Fitting an antibody to an acidic face of a DUF488 protein

A surface crowded with carboxylates is difficult to bind, because each acidic group that becomes buried gives up water and needs a polar partner in return. The target here, a bacterial DUF488 domain-containing protein, posed that problem to an antibody Fv. All structures and binding outcomes described below came from computation, and none was measured.

Target sequence: MARFRTKNLRRALTADYYTWKLTITTEMVNIGIKRIYDAPEERDGYRILVDRIWPRGVSKEDAELDEWAKEIAPSDKLRKWFDHDPDKFMEFDKRYRLELQEKEEKLNELREKAKENMLTLLYGAKDTEHNQAIVLKKILEN

Starting Fv: VH: QVQLVQSGAEVKKPGASVKVSCKAFGYTDTSRKIHWVRQAPGQGLEWVGWIKPATGSTNYAQKFQGRVTMTRDTSISTAYMELSRLRSDDTAVYYCARRDYDDKGKTIWGQGTMVTVSS VL: DIQMTQSPSSVSASVGDRVTIACRASESIGSSLNWYQQRPGKAPQLLIYAASNLASGVPSRFSGSGSGTDFTLTINSLQPEDFATYYCQQSWDFDRTFGGGTKLEIK

Computed backbone of the complex, before any changes:
């Protein structure tokens, strides 16, 4: 009884808190980002590569992948246009998000995996701040 | 020291299923894949697939798609391979194997399980 | 699937001989090739990993070489315990594939 009545008052005064708590509950996903060249670790959980082209110098056995998700990696056209250029990253983010609009079923599948265990997005690029895994993590967390 | 101990030999009729177990003893890293490899009498080695115990993810050789299921129970450190709709050419010794986590130069093999399919 | 072609299918040799076994991949696998030794009635044992690295406890008379598509296992001074079947196996792809094997017999 008291809980429900104070909930109405608390809801009016702490709407941001309840929105924050609901958001965390509905978006409570465990997503990490790691270069494929870094050593696999047990805490990586579900390891998924999001490059369209297999990175040079690592075997599929040594990568310890759970999945190679080529279909959600940037298209060849987008990858070649971006060419790892940090100055292009804002536009890359926009274009990659457009490519992913047709992949919502796959994205939801990954969100479900990330609720159960850590989901680690793997990539090959040297630039740890300007790559598709950064964009994809933001998309999966929303 | 890790050891892999498999279930005993099985005799099956065509059309049946078999489920082979592979129990790990000693320290076990569930992030490492358990591979299944078979060998028909007098024949070479043939990869069947792998399972990653930590996540349950699997990958099967195309030849076995639709007939093989690999599962695990991490609470008892055991992986399983089930092969359905058995045929006489499924007669083989079935091995489980894994890489040593701390020593890339070591692969640990189970003792093998003979599965005989005959009418 | 990456196909692994192993040759010869069998070889007869004497103790002390140098034996060479070849393995060819249908596409480049870098250095992701393993060699296994299997004695009759036993499970296979890792001999060489990553094309050229000796597995734990493997005598130095064994060596592996090659990269890309062409690989070689060499035994420099054959011993009685080396009579076995040898398999190459690629570890580059998710689907591991084995060569057909080379049976090494004593003359």
């Amino acid at each position: 009884m008291a809980r429900f009545r104070t909930k109405n008052l608390r809801r009016a005064l702490t709407a941001d808190y309840y929105t924050w708590k609901l958001t965390i509950t509905t978006e409570m996903v465990n997503i990490g980002i790691k270069r494929i060249y870094d050593a696999p670790e047990e805490r990586d959980g579900y390891r998924i590569l999001v490059d369209r082209i297999w990175p040079r110098g690592v075997s599929k056995e040594d990568a310890e992948l759970d999945e190679w998700a080529k279909e959600i990696a940037p298209s060849d056209k987008l990858r070649k246009w971006f060419d790892h250029d940090p100055d292009k990253f804002m536009e890359f983010d926009k274009r990659y998000r457009l490519e992913l609009q047709e992949k919502e079923e796959k994205l939801n599948e990954l969100r479900e995996k990330a609720k159960e265990n850590m989901l680690t997005l793997l990539y090959g690029a040297k630039d740890t701040e300007h790559n598709q895994a950064i964009v994809l993590k933001k998309i999966l967390e929303n | 020291q890790v050891q892999l101990v498999q279930s005993g030999a099985e005799v099956k009729k065509p059309g049946a299923s078999v489920k082979v177990s592979c129990k790990a003893f000693g320290y076990t890293d569930t992030s490492r894949k358990i591979h299944w490899v078979r060998q028909a009498p007098g024949q070479g080695l043939e990869w069947v697939g792998w399972i990653k115990p930590a996540t349950g993810s699997t990958n099967y050789a195309q030849k076995f798609q639709g007939r093989v299921t690999m599962t695990r129970d991490t609470s008892i450190s055991t992986a399983y391979m089930e092969l359905s709709r058995l045929r006489s050419d499924d007669t083989a010794v079935y091995y489980c194997a894994r890489r040593d986590y701390d020593d890339k130069g070591k692969t640990i093999w189970g003792q093998g399980t003979m599965v005989t399919v005959s009418s | 699937d990456i196909q692994m072609t192993q040759s010869p299918s069998s070889v007869s040799a004497s103790v002390g001989d140098r034996v060479t076994i070849a393995c060819r991949a249908s596409e480049s696998i870098g250095s992701s090739l393993n060699w296994y030794q299997q004695r009759p009635g036993k499970a296979p044992q890792l001999l060489i990993y990553a094309a050229s690295n000796l597995a734990s406890g493997v005598p130095s008379r064994f060596s592996g070489s090659g990269s890309g598509t062409d690989f070689t296992l060499t035994i420099n001074s054959l011993q009685p315990e080396d009579f076995a079947t040898y398999y190459c196996q690629q570890s580059w792809d998710f689907d591991r594939t084995f060569g057909g094997g080379t049976k090494l017999e004593i003359k």

Binder residues are marked HC (heavy chain) or LC (light chain) and numbered sequentially along each chain; unmarked residues belong to the target. Each step made replacements in the template, the best design up to that point.

Carrying HC K52R and HC T55V, the binder in the first step was predicted to bind far more strongly than the starting template. The arginine kept the lysine's salt bridge to D66 and, though still near the positive R47, added packing against R47 and E64 and a hydrogen bond to the G45 backbone. The valine gave up threonine's hydrogen bond to D66 and lay against G45, Y46 and N117. The broader fit probably helped, although neither replacement could be credited alone. Both entered the template.

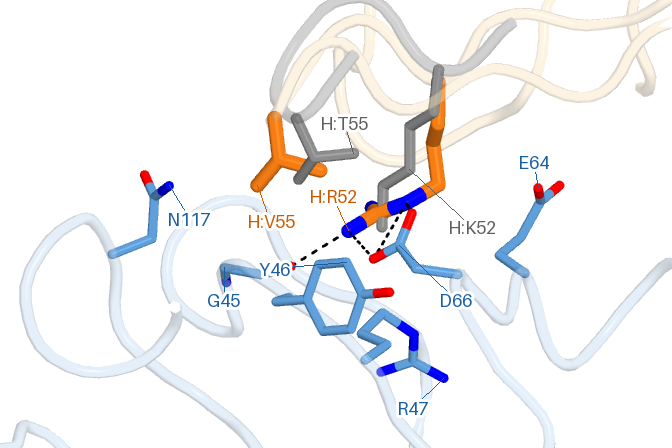
HC K52R and HC T55V near G45, Y46, R47, E64, D66 and N117, with old side chains gray, new ones orange and target residues blue. In every panel, a dashed line is a polar contact in that particular model; only those that persist from model to model count as bonds in the text.

The combination of HC S31D, HC K104Y and LC W92T was instructive because it greatly impaired predicted binding. The aspartate reached E41, bringing like charges together. The tyrosine lost the lysine's salt bridge to D62, and the threonine kept a backbone hydrogen bond to K60 but lost tryptophan's packing against W54, K60 and W68. Any of these could have contributed.

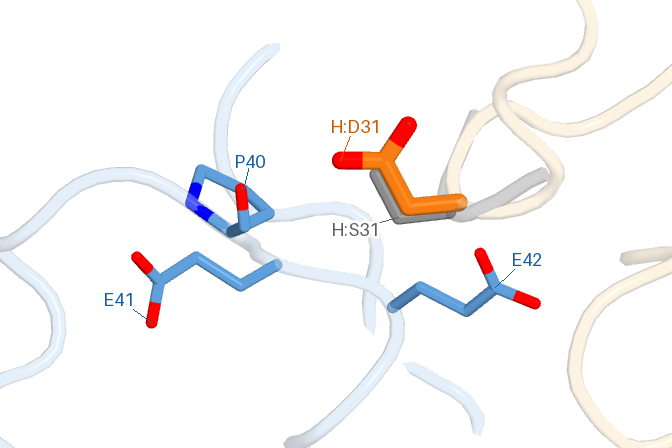
HC S31D beside P40, E41 and E42.

Computationally, the binder carrying HC R32K bound comparably to the template. Lysine still rested against E64 but did not form arginine's salt bridge, suggesting that this ion pair contributed little. The template kept its arginine.

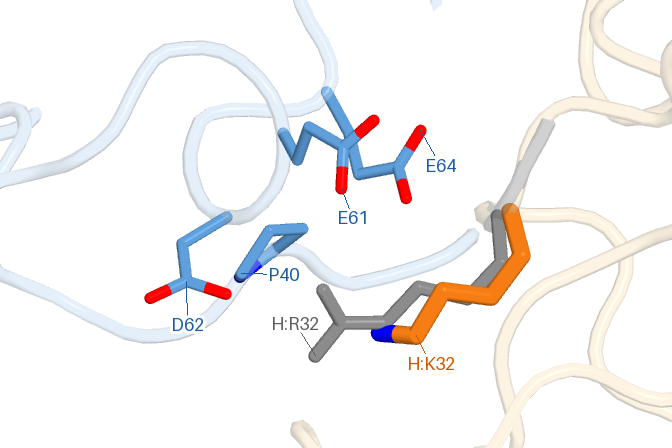
HC R32K with P40, E61, D62 and E64.

With HC R32H and HC K33P, the modelled association seemed to deteriorate sharply. Histidine exchanged the salt bridge to E64 for a hydrogen bond. Proline, which has neither an amide hydrogen nor a polar side chain, lost the lysine's backbone hydrogen bond to E64 and its bond to the L65 backbone, plausibly the greater cost.

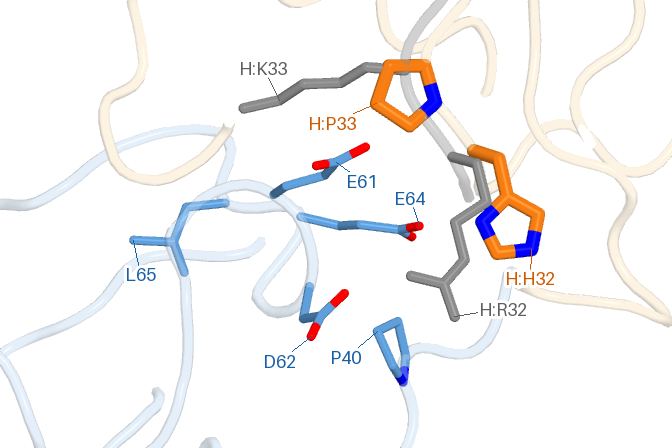
HC R32H and HC K33P near E64 and L65.

Carrying HC W50M and HC V55W, the binder formed a far weaker predicted interaction than the template. Methionine lost only glancing contact with L65 and D66. The new tryptophan reached K113 but left G45, while HC K104 lost its salt bridge to D62, so the bulky ring may have unsettled the wider fit.

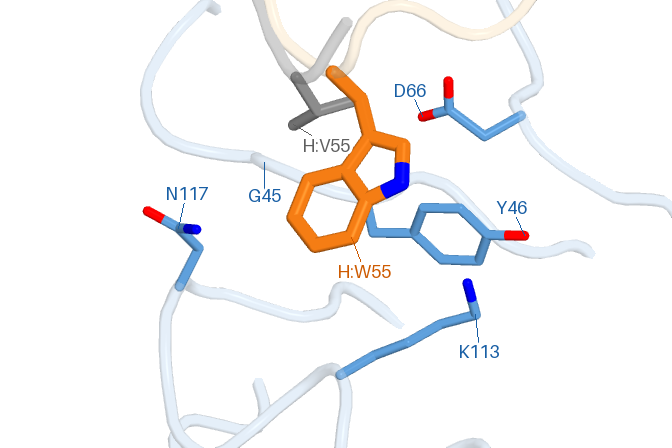
HC V55W among G45, Y46, D66, K113 and N117.

The pair HC D29G and HC R99L merited a look because it impaired computed binding. HC position 29 had no lasting contact before or after. Leucine lost arginine's salt bridge to D62 and only grazed E61. The binder also shifted, losing contacts with E42 and E64, which suggested that the arginine had helped anchor it.

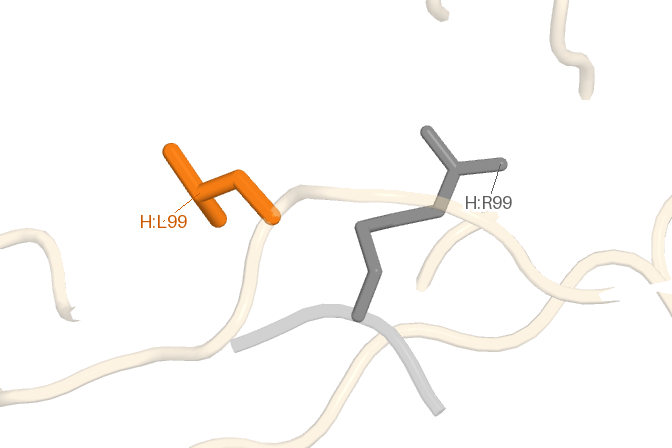
HC R99L, with the old binder laid onto the new pose.

Computationally, the binder carrying HC S31V bound far more favorably than the template. Serine had merely brushed P40, E41, E42 and E64, whereas valine packed against all four. The proline ring and glutamate methylene groups offer nonpolar surface even within an acidic patch, and covering it probably explained the gain, despite loss of the salt bridge from HC R32 to E64. The valine joined the template.

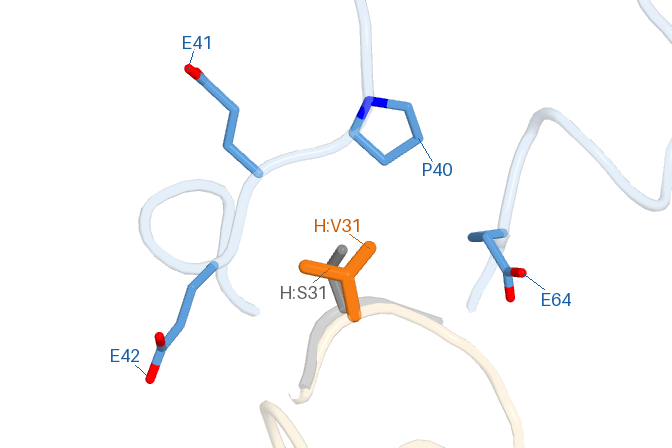
HC S31V with P40, E41, E42 and E64.

With HC K33P and LC A55G, the predicted association appeared to weaken greatly. Proline again removed the hydrogen bonds to E64 and L65, and HC R52 lost packing against R47 and E64. Neither residue at LC position 55 engaged the target, making proline the likelier cause.

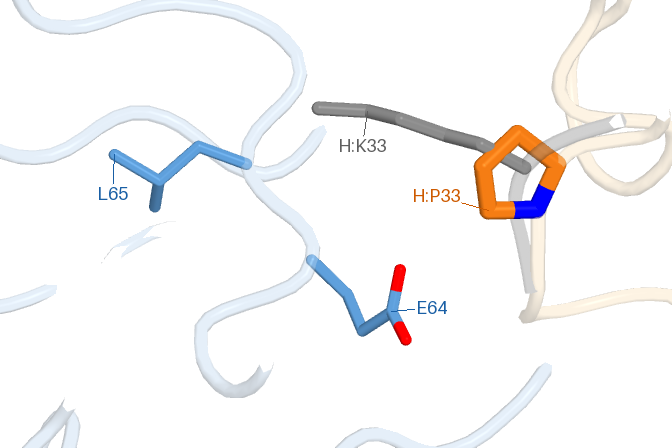
HC K33P beside E64 and L65.

Carrying HC R99H, LC S91R and LC W92D, the binder was expected to interact more weakly than the template. The new LC arginine and aspartate formed salt bridges to E61 and K60, respectively. These apparently did not repay the loss of tryptophan's packing against W54 and K60 and of the HC arginine's salt bridge to D62, as histidine contacted only E61.

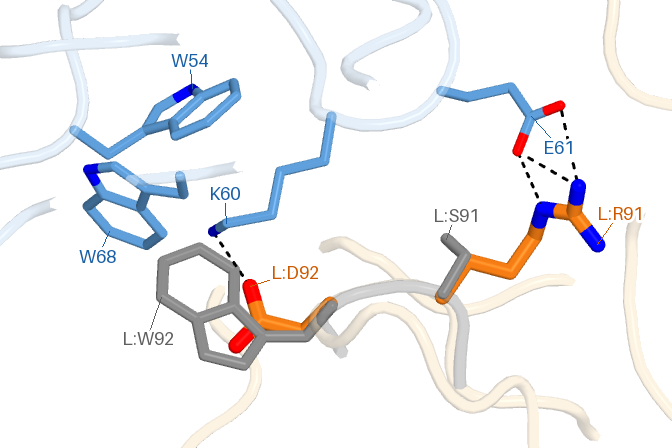
LC W92D and LC S91R near W54, K60, E61 and W68.

LC N53R was informative because it left predicted binding about the same. Neither side chain made a lasting contact with the target, so extra positive charge there seemed to offer little. Elsewhere, E61 traded a hydrogen bond from LC N34 for a salt bridge from LC R96. The template was unchanged.

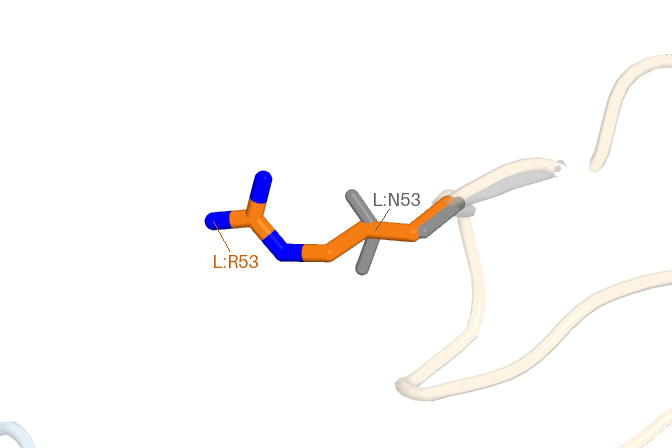
LC N53R, with no target residue close enough to draw.

Computationally, the binder carrying HC R99N, LC S91V and LC W92Q bound less favorably than the template. Asparagine hydrogen-bonded to E61 but gave up the salt bridge to D62, valine could not repeat serine's hydrogen bond to E61, and glutamine held K60 but not W54. The cost may have been shared among them.

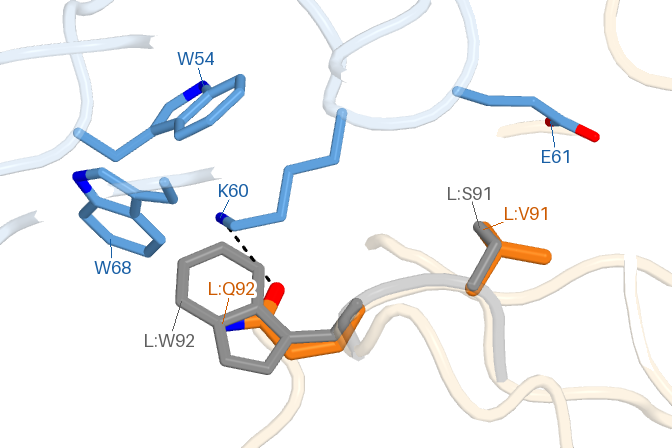
LC W92Q and LC S91V near W54, K60, E61 and W68.

With HC V31I, HC A54I and HC V55T, the modelled association seemed to deteriorate. HC I31 touched the same four residues as valine, and HC I54 only skimmed E42 and G45. Threonine regained its hydrogen bond to D66 but lost N117, possibly a poor exchange, though the contacts gave no clear explanation.

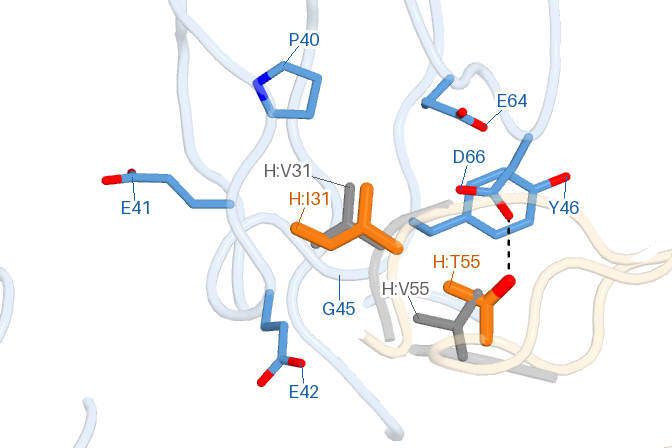
HC V31I and HC V55T with P40, E41, E42, G45, Y46, E64 and D66.

Carrying HC V31S, HC I34T and HC V55T, the binder formed a far weaker computed interaction than the template. Serine lost the packing against P40 and E64, reversing a replacement that had helped greatly on its own and probably explaining much of the decline. HC T55 again traded N117 for D66, while HC position 34 stayed out of contact.

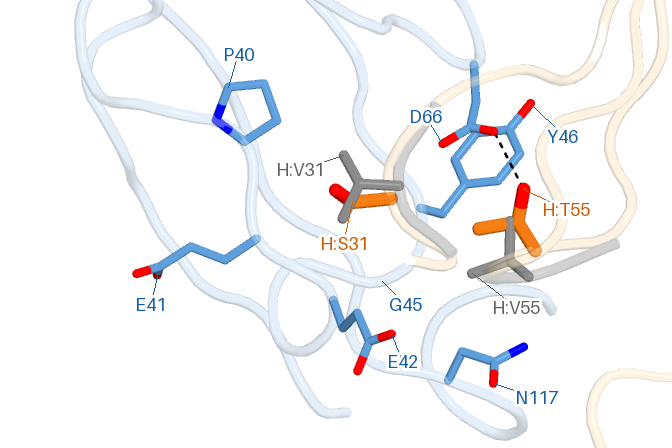
HC V31S and HC V55T with P40, E41, E42, G45, Y46, D66 and N117.

The step combining HC T107Y, LC S32E and LC S91T deserved attention because it improved predicted binding. Two previously idle positions reached the target: tyrosine hydrogen-bonded to E61, and glutamate lay against S59 and K60, bonding to the K60 backbone. LC T91 kept serine's packing against E61 without its hydrogen bond, while LC R96 gained a salt bridge there. The longer side chains may have supplied the benefit, and all three replacements entered the template.

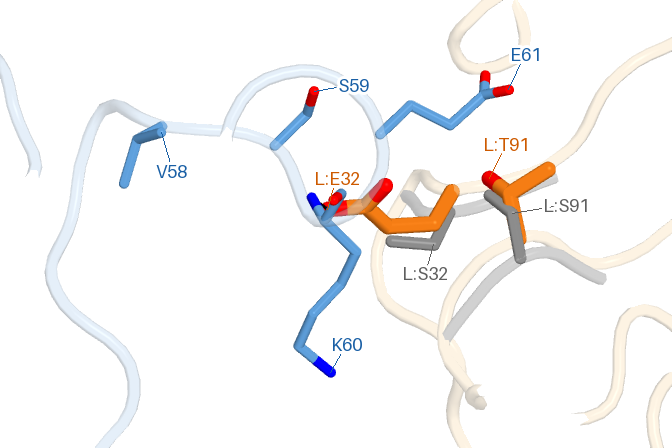
LC S32E and LC S91T beside V58, S59, K60 and E61.

Computationally, the binder carrying HC R99N, HC K104N and LC R96Y bound unfavorably compared with the template. The asparagines lost both salt bridges to D62, and tyrosine replaced the salt bridge to E61 with packing alone. Neutral side chains presumably left these neighboring carboxylates poorly compensated.

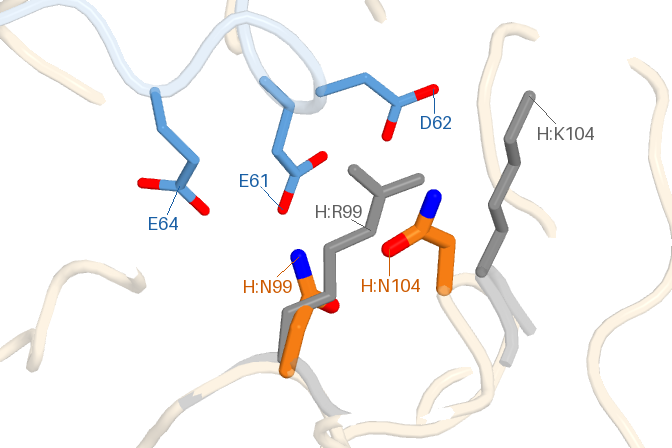
HC R99N and HC K104N near E61, D62 and E64.

The best design overall carried HC S31V, HC K52R, HC T55V, HC T107Y, LC S32E and LC S91T. It was predicted to bind far better than the starting Fv, through a confidently modelled interface.

Final Fv: VH: QVQLVQSGAEVKKPGASVKVSCKAFGYTDTVRKIHWVRQAPGQGLEWVGWIRPAVGSTNYAQKFQGRVTMTRDTSISTAYMELSRLRSDDTAVYYCARRDYDDKGKYIWGQGTMVTVSS VL: DIQMTQSPSSVSASVGDRVTIACRASESIGSELNWYQQRPGKAPQLLIYAASNLASGVPSRFSGSGSGTDFTLTINSLQPEDFATYYCQQTWDFDRTFGGGTKLEIK

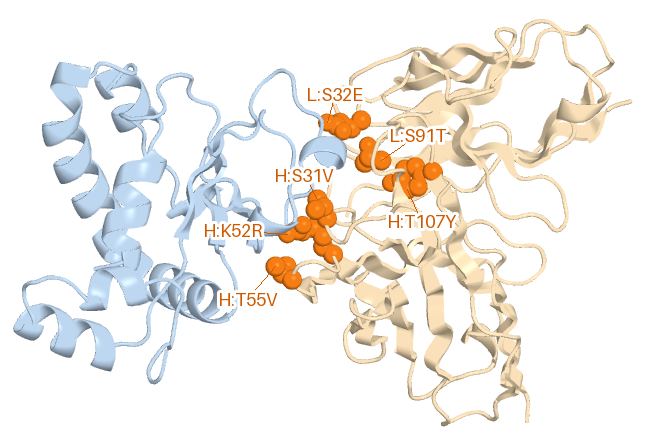
The final complex, with the target pale blue, the binder pale orange and side chains that differ from the start as orange spheres.

The predictions favored compact nonpolar packing together with well-placed positive charge. The clearest case was valine at HC position 31, against P40 and the surrounding glutamates. Evidence from grouped replacements supported HC V55 against G45, Y46 and N117, HC R52 at D66, HC R99 and HC K104 at D62, and hydrogen bonds from HC K33 to E64 and L65. It also favored LC R96 and HC Y107 as polar partners for E61, with LC E32 and the aromatic LC W92 at K60. The changes to avoid, each tested only in combination, were proline at HC position 33, tryptophan or threonine at HC position 55, smaller polar residues at LC position 92, and removal of the positive charges facing D62.